Q: The target is a lipocalin-like domain-containing protein from Cytophagia: MVKWQLIEMAGNMSDVPPQKGEDMSWQEYYTLQPDSTFTKVRKTDKKMVASGRYAFVKIEDEQYVEFTYDSPNEIIGSCYAEAKETLRLVNGKMFGTWQACDGPGLTYERVTVNCEE

The starting minibinder is: QVELSPERRRQLAKVYRKFKKIEKLSVEELAPNTAVVVKLIRIFAERLKEGKGAGESEGAEEDRRKLFRLFRYKRKIRELIAERRKQ

Backbone model:
């Protein structure tokens, strides 16, 4: 099991520093299972959960993970698909591609899975 | 599934040529490239949504590759603008 924790939110303005930690507009993580299933959790004033399957893909010499959700939902951030997200993998980090169409710039970090919280 | 118009093909080729020299463009030159890239992103994103995403065809897979190449171009432009503001 691998967990990817949202650690940074960036806007479109270069002069504004990114939000981190408790300053972020929401908290979020993915949990990836060895059987190629995943769960995404977004926490605002309430907890939202979605799930589906994932696959690692290489596109134009870059490494990505593609999440395919069981159904469309409110926590999907994508430019081109109602129930898919594709995120870029670089050196233990995962970057959303929603920013390409003016969504927030989301950065996730691979974390050790603990039984805390 | 529908072929791109000759105009769109020319726009894509122009973006590709400029990408090869993108590090030498000024911030003022980068802004028009951003607008064209965003417009092309929107076009390919709509093509993929209407192409039923579930059953991948060769045409749909090719459109996906072009879309992700455009994502990379936009990311590179943003990085260059940020870097040049530091200098």
């Amino acid at each position: 099991m691998v967990k990817w924790q949202l650690i940074e939110m960036a806007g479109n303005m270069s002069d504004v520093p990114p939000q981190k930690g408790e300053d972020m507009s929401w908290q979020e993580y993915y949990t990836l299972q060895p059987d190629s299933t995943f769960t995404k959790v977004r926490k605002t004033d309430k907890k939202m959960v979605a799930s589906g399957r994932y696959a690692f893909v290489k596109i134009e010499d870059e490494q990505y993970v593609e999440f395919t959700y069981d159904s469309p939902n409110e926590i999907i951030g994508s430019c081109y698909a109602e129930a898919k997200e594709t995120l870029r993998l670089v050196n233990g980090k995962m970057f959303g591609t929603w920013q390409a169409c003016d969504g927030p710039g989301l950065t996730y970090e691979r974390v050790t899975v603990n039984c805390e919280e | 599934q529908v072929e791109l118009s000759p105009e769109r093909r020319r726009q894509l080729a122009k973006v590709y040529r400029k990408f090869k020299k993108i590090e030498k463009l000024s911030v003022e030159e980068l802004a028009p490239n951003t607008a064209v890239v965003v417009k092309l992103i929107r076009i390919f994103a709509e093509r993929l949504k209407e192409g039923k995403g579930a059953g991948e065809s060769e045409g749909a897979e090719e459109d996906r590759r072009k879309l992700f190449r455009l994502f990379r171009y936009k990311r590179k432009i943003r990085e260059l603008i940020a870097e040049r503001r530091k200098q």

A: The structures and binding effects here may be plausible, but all are computed rather than measured.

Q: Suppose the first trial introduces Arg65→Glu and Arg85→Tyr into the binder. What happens to predicted binding?

A: It likely weakens sharply, and no reliable pose emerges. In the binder's third helix, Arg65 grazes target Glu60 and Arg85 hydrogen-bonds to target Ser14. Placing one acid beside another may cause repulsion, though either edit could be responsible.

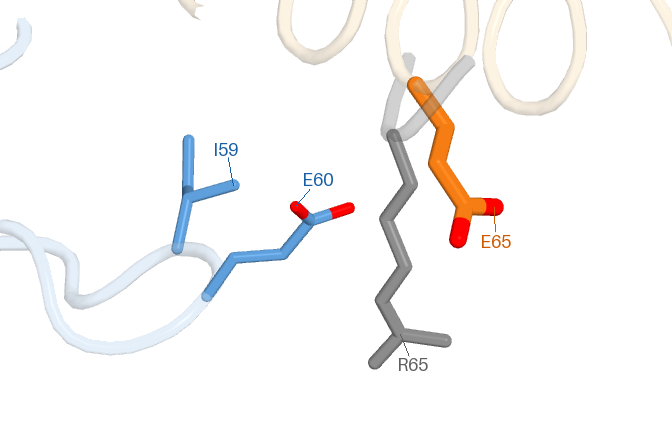
Arg65→Glu near target Ile59 and Glu60, with the old side chain gray, the new one orange and target residues blue. These views use one predicted model apiece and draw its polar contacts as dashes; a bond that most other predictions lack is treated as absent in the text.

Q: Should I prioritize Arg64→Asn with Arg78→Phe?

A: No, predicted binding falls steeply, leaving the placement uncertain. On the same helix, Arg64 forms a salt bridge with target Glu66, and Arg78 hydrogen-bonds to target Gln99. Neutral asparagine cannot keep the bridge, and phenylalanine's ring cannot supply that hydrogen bond.

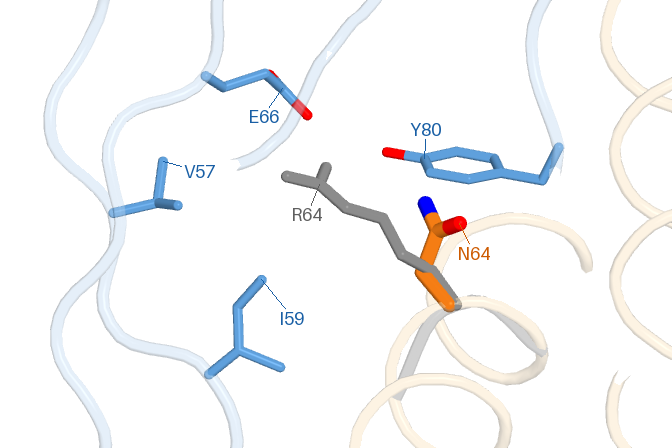
Arg64→Asn overlaid on the earlier pose, near target Glu66 and Tyr80.

Q: Does a variant with Ala45→Tyr, Leu67→Ile and Arg69→Tyr outperform the starting design in the predictions?

A: No, it underperforms badly, with no dependable pose. Ala45, in the binder's second helix, and Leu67, in its third, both rest against target Tyr80, while Arg69 pairs with target Glu60. Crowding around Tyr80 and the lost charge pair are both possible causes.

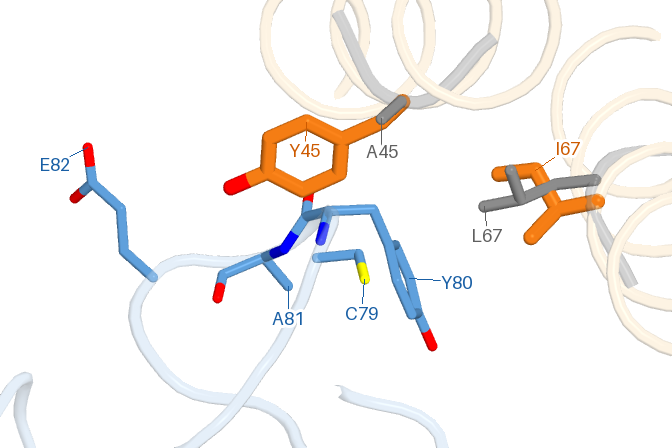
Ala45→Tyr and Leu67→Ile overlaid on the earlier pose, beside target Cys79 and Tyr80.

Q: Is Arg64→Lys expected to let the binder engage the target more strongly?

A: Yes, more strongly in the model, and this becomes the working design. Lysine keeps the positive charge and the salt bridge to target Glu66. Since the contact is the same, it doesn't explain the gain.

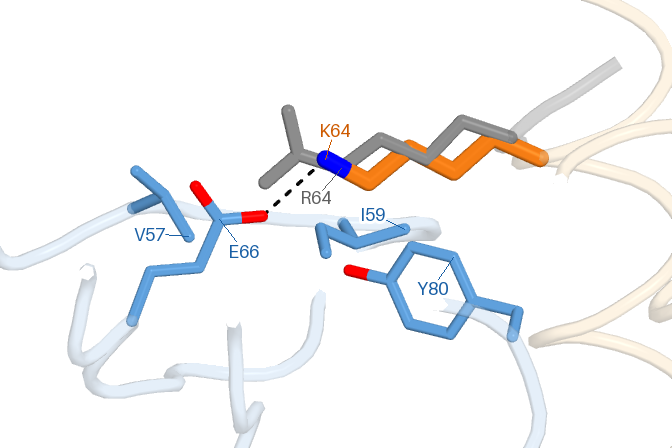
Arg64→Lys near target Ile59, Glu66 and Tyr80.

Q: Pick the word for predicted binding with Arg65→Gln, Phe68→Val and Phe71→Trp: stronger or weaker?

A: Much weaker, with no clear docking. The binder's Phe68 nestles among target Ile59, Tyr64, Tyr80 and Thr86, and its Phe71 covers target Cys79, Thr97 and Ala100. Shrinking one side chain and enlarging the other may spoil the fit, though Arg65, lying against target Glu60, changes too.

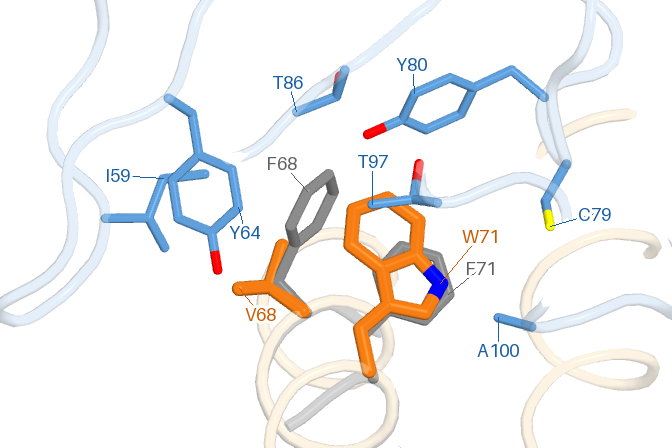
Phe71→Trp and Phe68→Val among target Tyr64, Cys79, Tyr80 and Ala100.

Q: What would happen if the next trial introduced Arg42→Ile and Arg65→Met?

A: Binding would probably weaken. Met65 still leans on target Glu60, though without a positive charge. In the binder's second helix, Ile42 gives up arginine's salt bridge to target Asp102 and makes no lasting contact. Removing positive charge near these acids may be the cost.

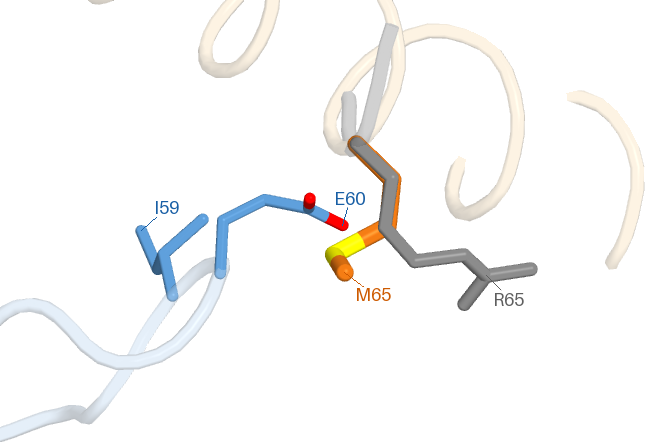
Arg65→Met beside target Ile59 and Glu60.

Q: Is Ile41→Leu with Lys49→Phe and Phe68→Val worth prioritizing?

A: No, expected binding drops heavily and the pose is unresolved. From the binder's second helix, Ile41 touches target Ala100 and Lys49 lies against target Tyr80. Valine again replaces the ring at 68, which may leave a gap, but neither trial isolates it.

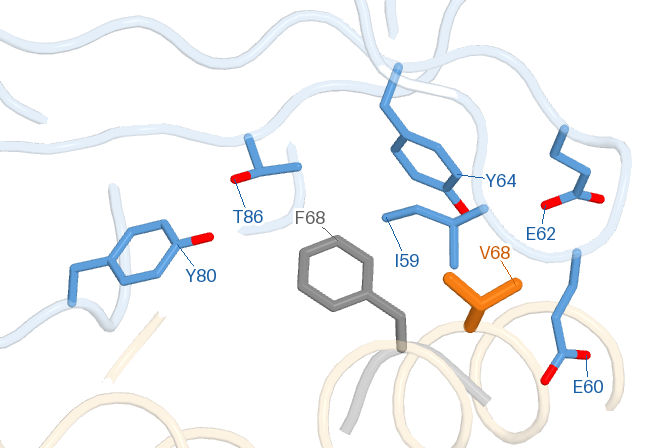
Phe68→Val near target Ile59, Tyr64, Tyr80 and Thr86.

Q: Does Lys64→Ile with Arg69→Ala beat the working design in predicted binding?

A: No, it falls far short and finds no convincing position. These binder residues form salt bridges with target Glu66 and Glu60, respectively. Nonpolar replacements can make neither, which plausibly accounts for the drop.

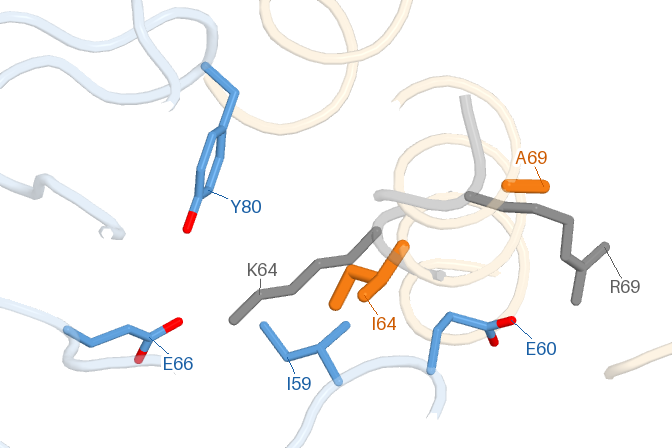
Lys64→Ile and Arg69→Ala overlaid on the earlier pose, near target Glu60 and Glu66.

Q: Will Ile41→Glu, Ala45→Val and Arg75→Gln give the binder a firmer predicted hold?

A: No, the modelled hold is far weaker, and the pose is unreliable. The edits put a charge where Ile41 meets target Ala100, add branching beside target Cys79 and Tyr80, and remove third-helix Arg75's salt bridge to target Glu62. Their effects cannot be separated.

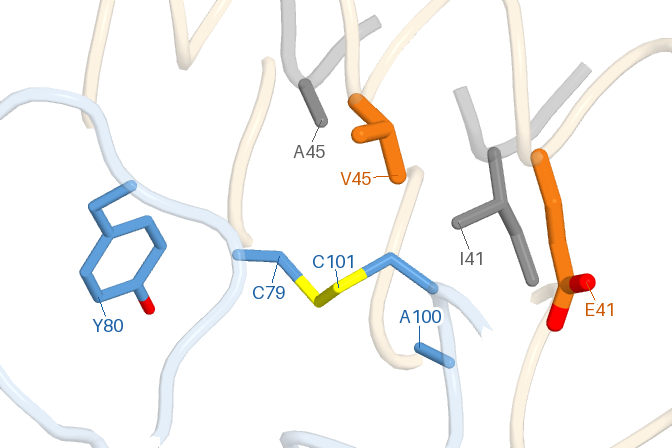
Ala45→Val and Ile41→Glu beside target Cys79, Tyr80 and Ala100.

Q: Stronger or weaker in the model: Arg65→Gln, Phe71→Leu and Arg85→Leu?

A: Weaker, as predicted, and the binder shifts. Leu71 only brushes target Ala100, losing the ring's contacts with Cys79 and Thr97. Gln65 hardly reaches target Glu60, and Leu85 drops the bond to target Ser14. A few contacts form elsewhere, but binder Lys49, Leu67 and Phe68 all leave target Tyr80, suggesting that these patches depend on each other.

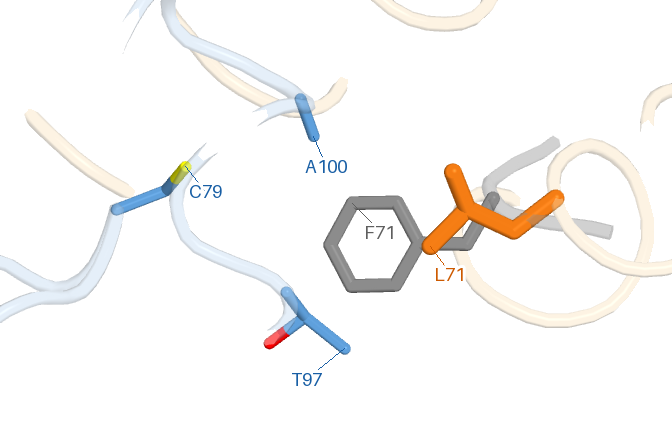
Phe71→Leu facing target Cys79, Thr97 and Ala100.

Q: Suppose Phe68→Glu and Arg85→Ser go in together. What follows?

A: Binding would likely weaken greatly, with no trustworthy pose. Glutamate brings negative charge to a largely nonpolar site near target Glu60 and Glu62, a probable mismatch. Serine may also be too short to keep Arg85's bond to target Ser14.

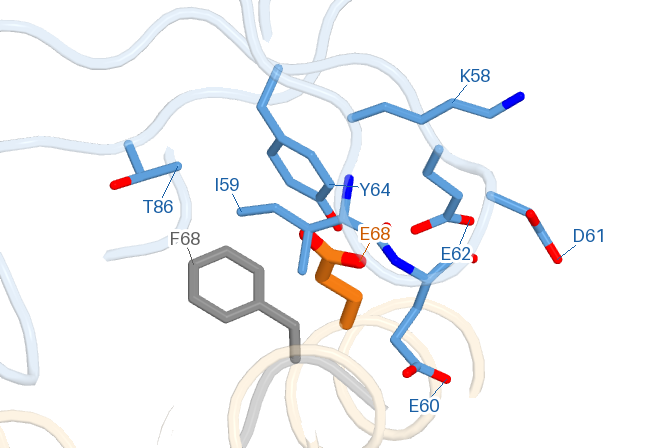
Phe68→Glu overlaid on the earlier pose, near target Ile59, Glu60, Glu62 and Tyr64.

Q: Should Ala45→Leu with Phe68→Tyr be a priority?

A: There is no particular reason, as predicted binding is about unchanged. Leu45 retains target Cys79 and Tyr80, so some extra bulk fits there. Tyr68 keeps target Ile59, Tyr64 and Thr86 but loses Tyr80. Binder Phe71 also loses target Cys79, and binder Lys74 its hydrogen bond to target Ala100. The working design stays.

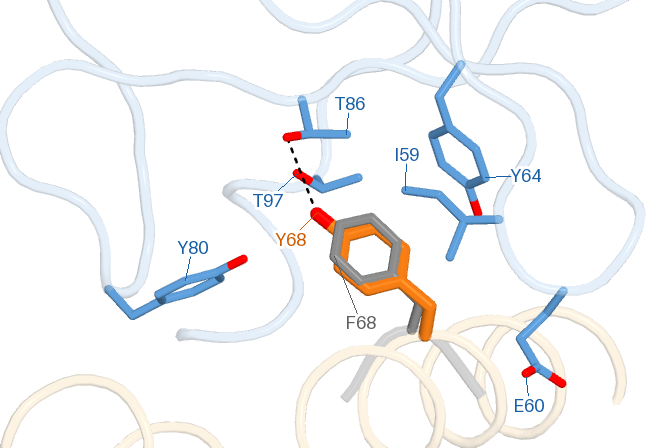
Phe68→Tyr among target Ile59, Tyr64, Tyr80 and Thr86.

Q: Does Ile41→Val alone outperform the working design computationally?

A: No, it underperforms by a wide margin, and no firm pose is found. Binder Ile41 sits against Ala100 in a target helix. Valine is just one carbon smaller, so the fit may be exacting, although that contact hardly explains so large a loss.

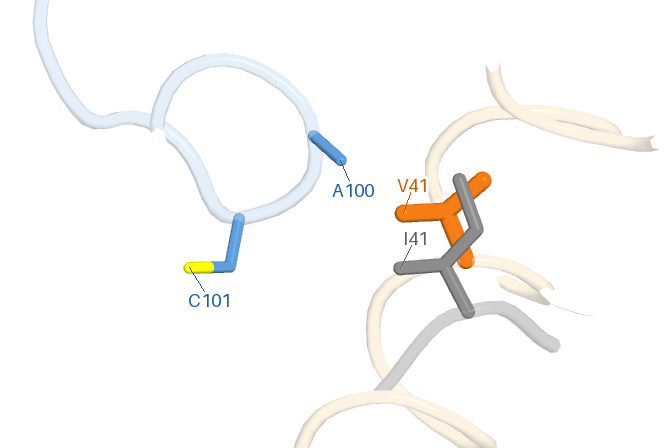
Ile41→Val beside target Ala100 and Cys101.

Q: Are Gly53→Asn, Phe68→His and Arg72→Lys predicted to make the binder engage more strongly?

A: Yes, predicted binding rises, and all three enter the working design. His68 keeps a ring against target Ile59, Tyr64 and Thr86, and adds hydrogen bonds to Tyr64 and Tyr80, perhaps suiting their polar groups. Third-helix Lys72 preserves the bond to target Glu60's backbone and also meets Glu62. Position 53, in the second helix, makes no lasting contact either way.

That helix gains contacts with target Cys79, Ala81 and Cys101, while binder Arg42 loses target Asp102 and binder Lys49 leaves target Tyr80. No single edit can take the credit.

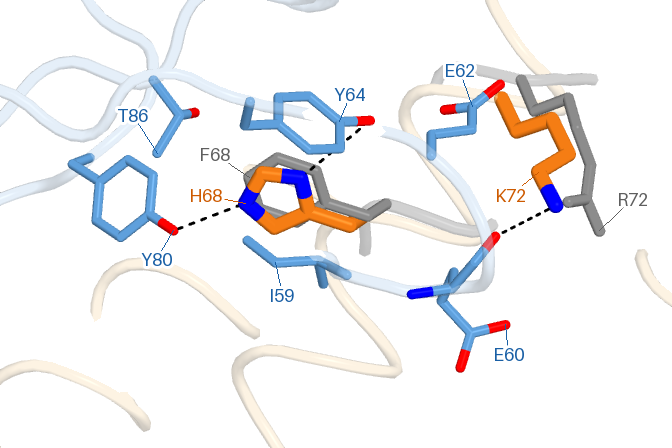
Phe68→His and Arg72→Lys near target Glu60, Glu62, Tyr64 and Tyr80.

Q: Which word fits predicted binding after Lys72→His: stronger or weaker?

A: Far weaker, with the docking left in doubt. Binder Lys72 reaches target Glu60's backbone and Glu62. Histidine is shorter and mostly neutral, so it probably serves this acidic loop less well than lysine or arginine.

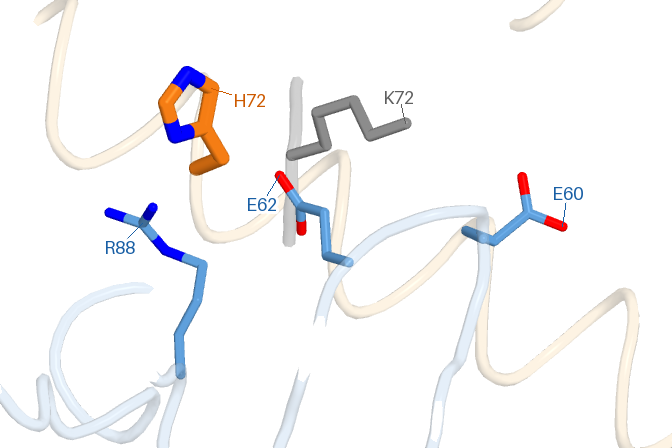
Lys72→His overlaid on the earlier pose, near target Glu60, Glu62 and Arg88.

Q: Suppose a trial introduces Leu48→Val and Lys66→Ile. How would binding respond?

A: It would likely improve, and both edits are kept. In the binder's second helix, Leu48 presses on target Tyr80, whereas Val48 only skims Tyr80 and Glu82. Third-helix position 66 has no steady target contact before or after, and binder Phe71 loses a contact with target Tyr80. These changes don't account for the gain.

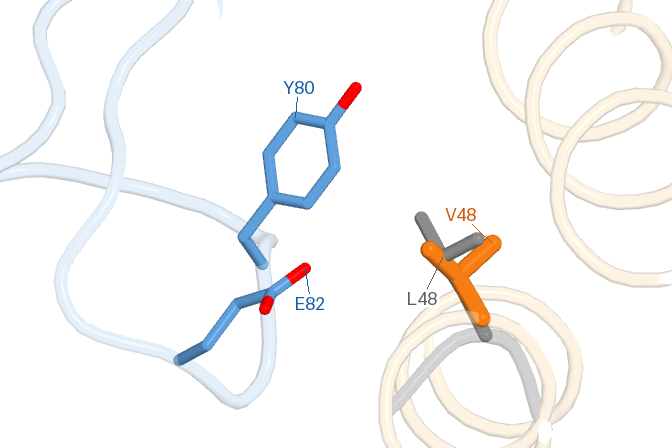
Leu48→Val beside target Tyr80 and Glu82.

Q: Which design comes out best overall?

A: That last one, with a confident modelled interface and far better predicted binding than the start. It carries Leu48→Val, Gly53→Asn, Arg64→Lys, Lys66→Ile, Phe68→His and Arg72→Lys: QVELSPERRRQLAKVYRKFKKIEKLSVEELAPNTAVVVKLIRIFAERVKEGKNAGESEGAEEDKRILHRLFKYKRKIRELIAERRKQ

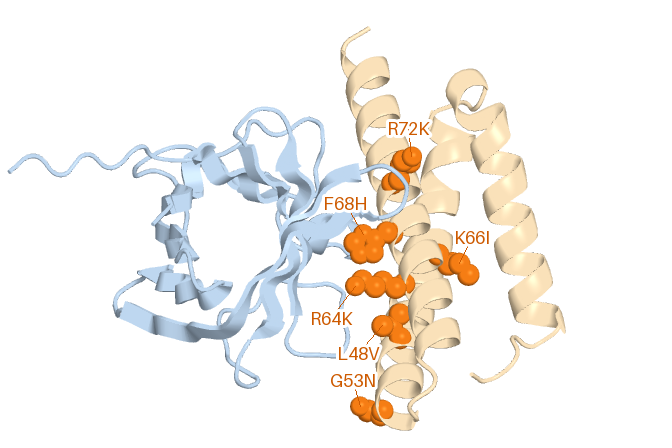
The final complex, with the target pale blue, the binder pale orange and side chains differing from the start as orange spheres.

Q: What does this target want from a binder?

A: The predictions favor a closely fitted core flanked by positive charges. Binder position 68 suits a ring, with histidine able to hydrogen-bond to target Tyr64 and Tyr80. Phe71 and Ile41 cover target Cys79 and Ala100, while Ala45 and Leu67 meet target Tyr80. Around them, binder Lys64, Arg69, Lys72, Arg75 and Lys74 face target Glu66, Glu60, Glu62 and Asp102, and binder Arg78 and Arg85 add hydrogen bonds.

The predictions most directly disfavor valine at binder position 41 and histidine at 72. With less certainty, because the edits came in groups, they also disfavor removing the ring at 68, resizing Phe71, neutralizing the flanking charges and placing acids near the target's glutamates.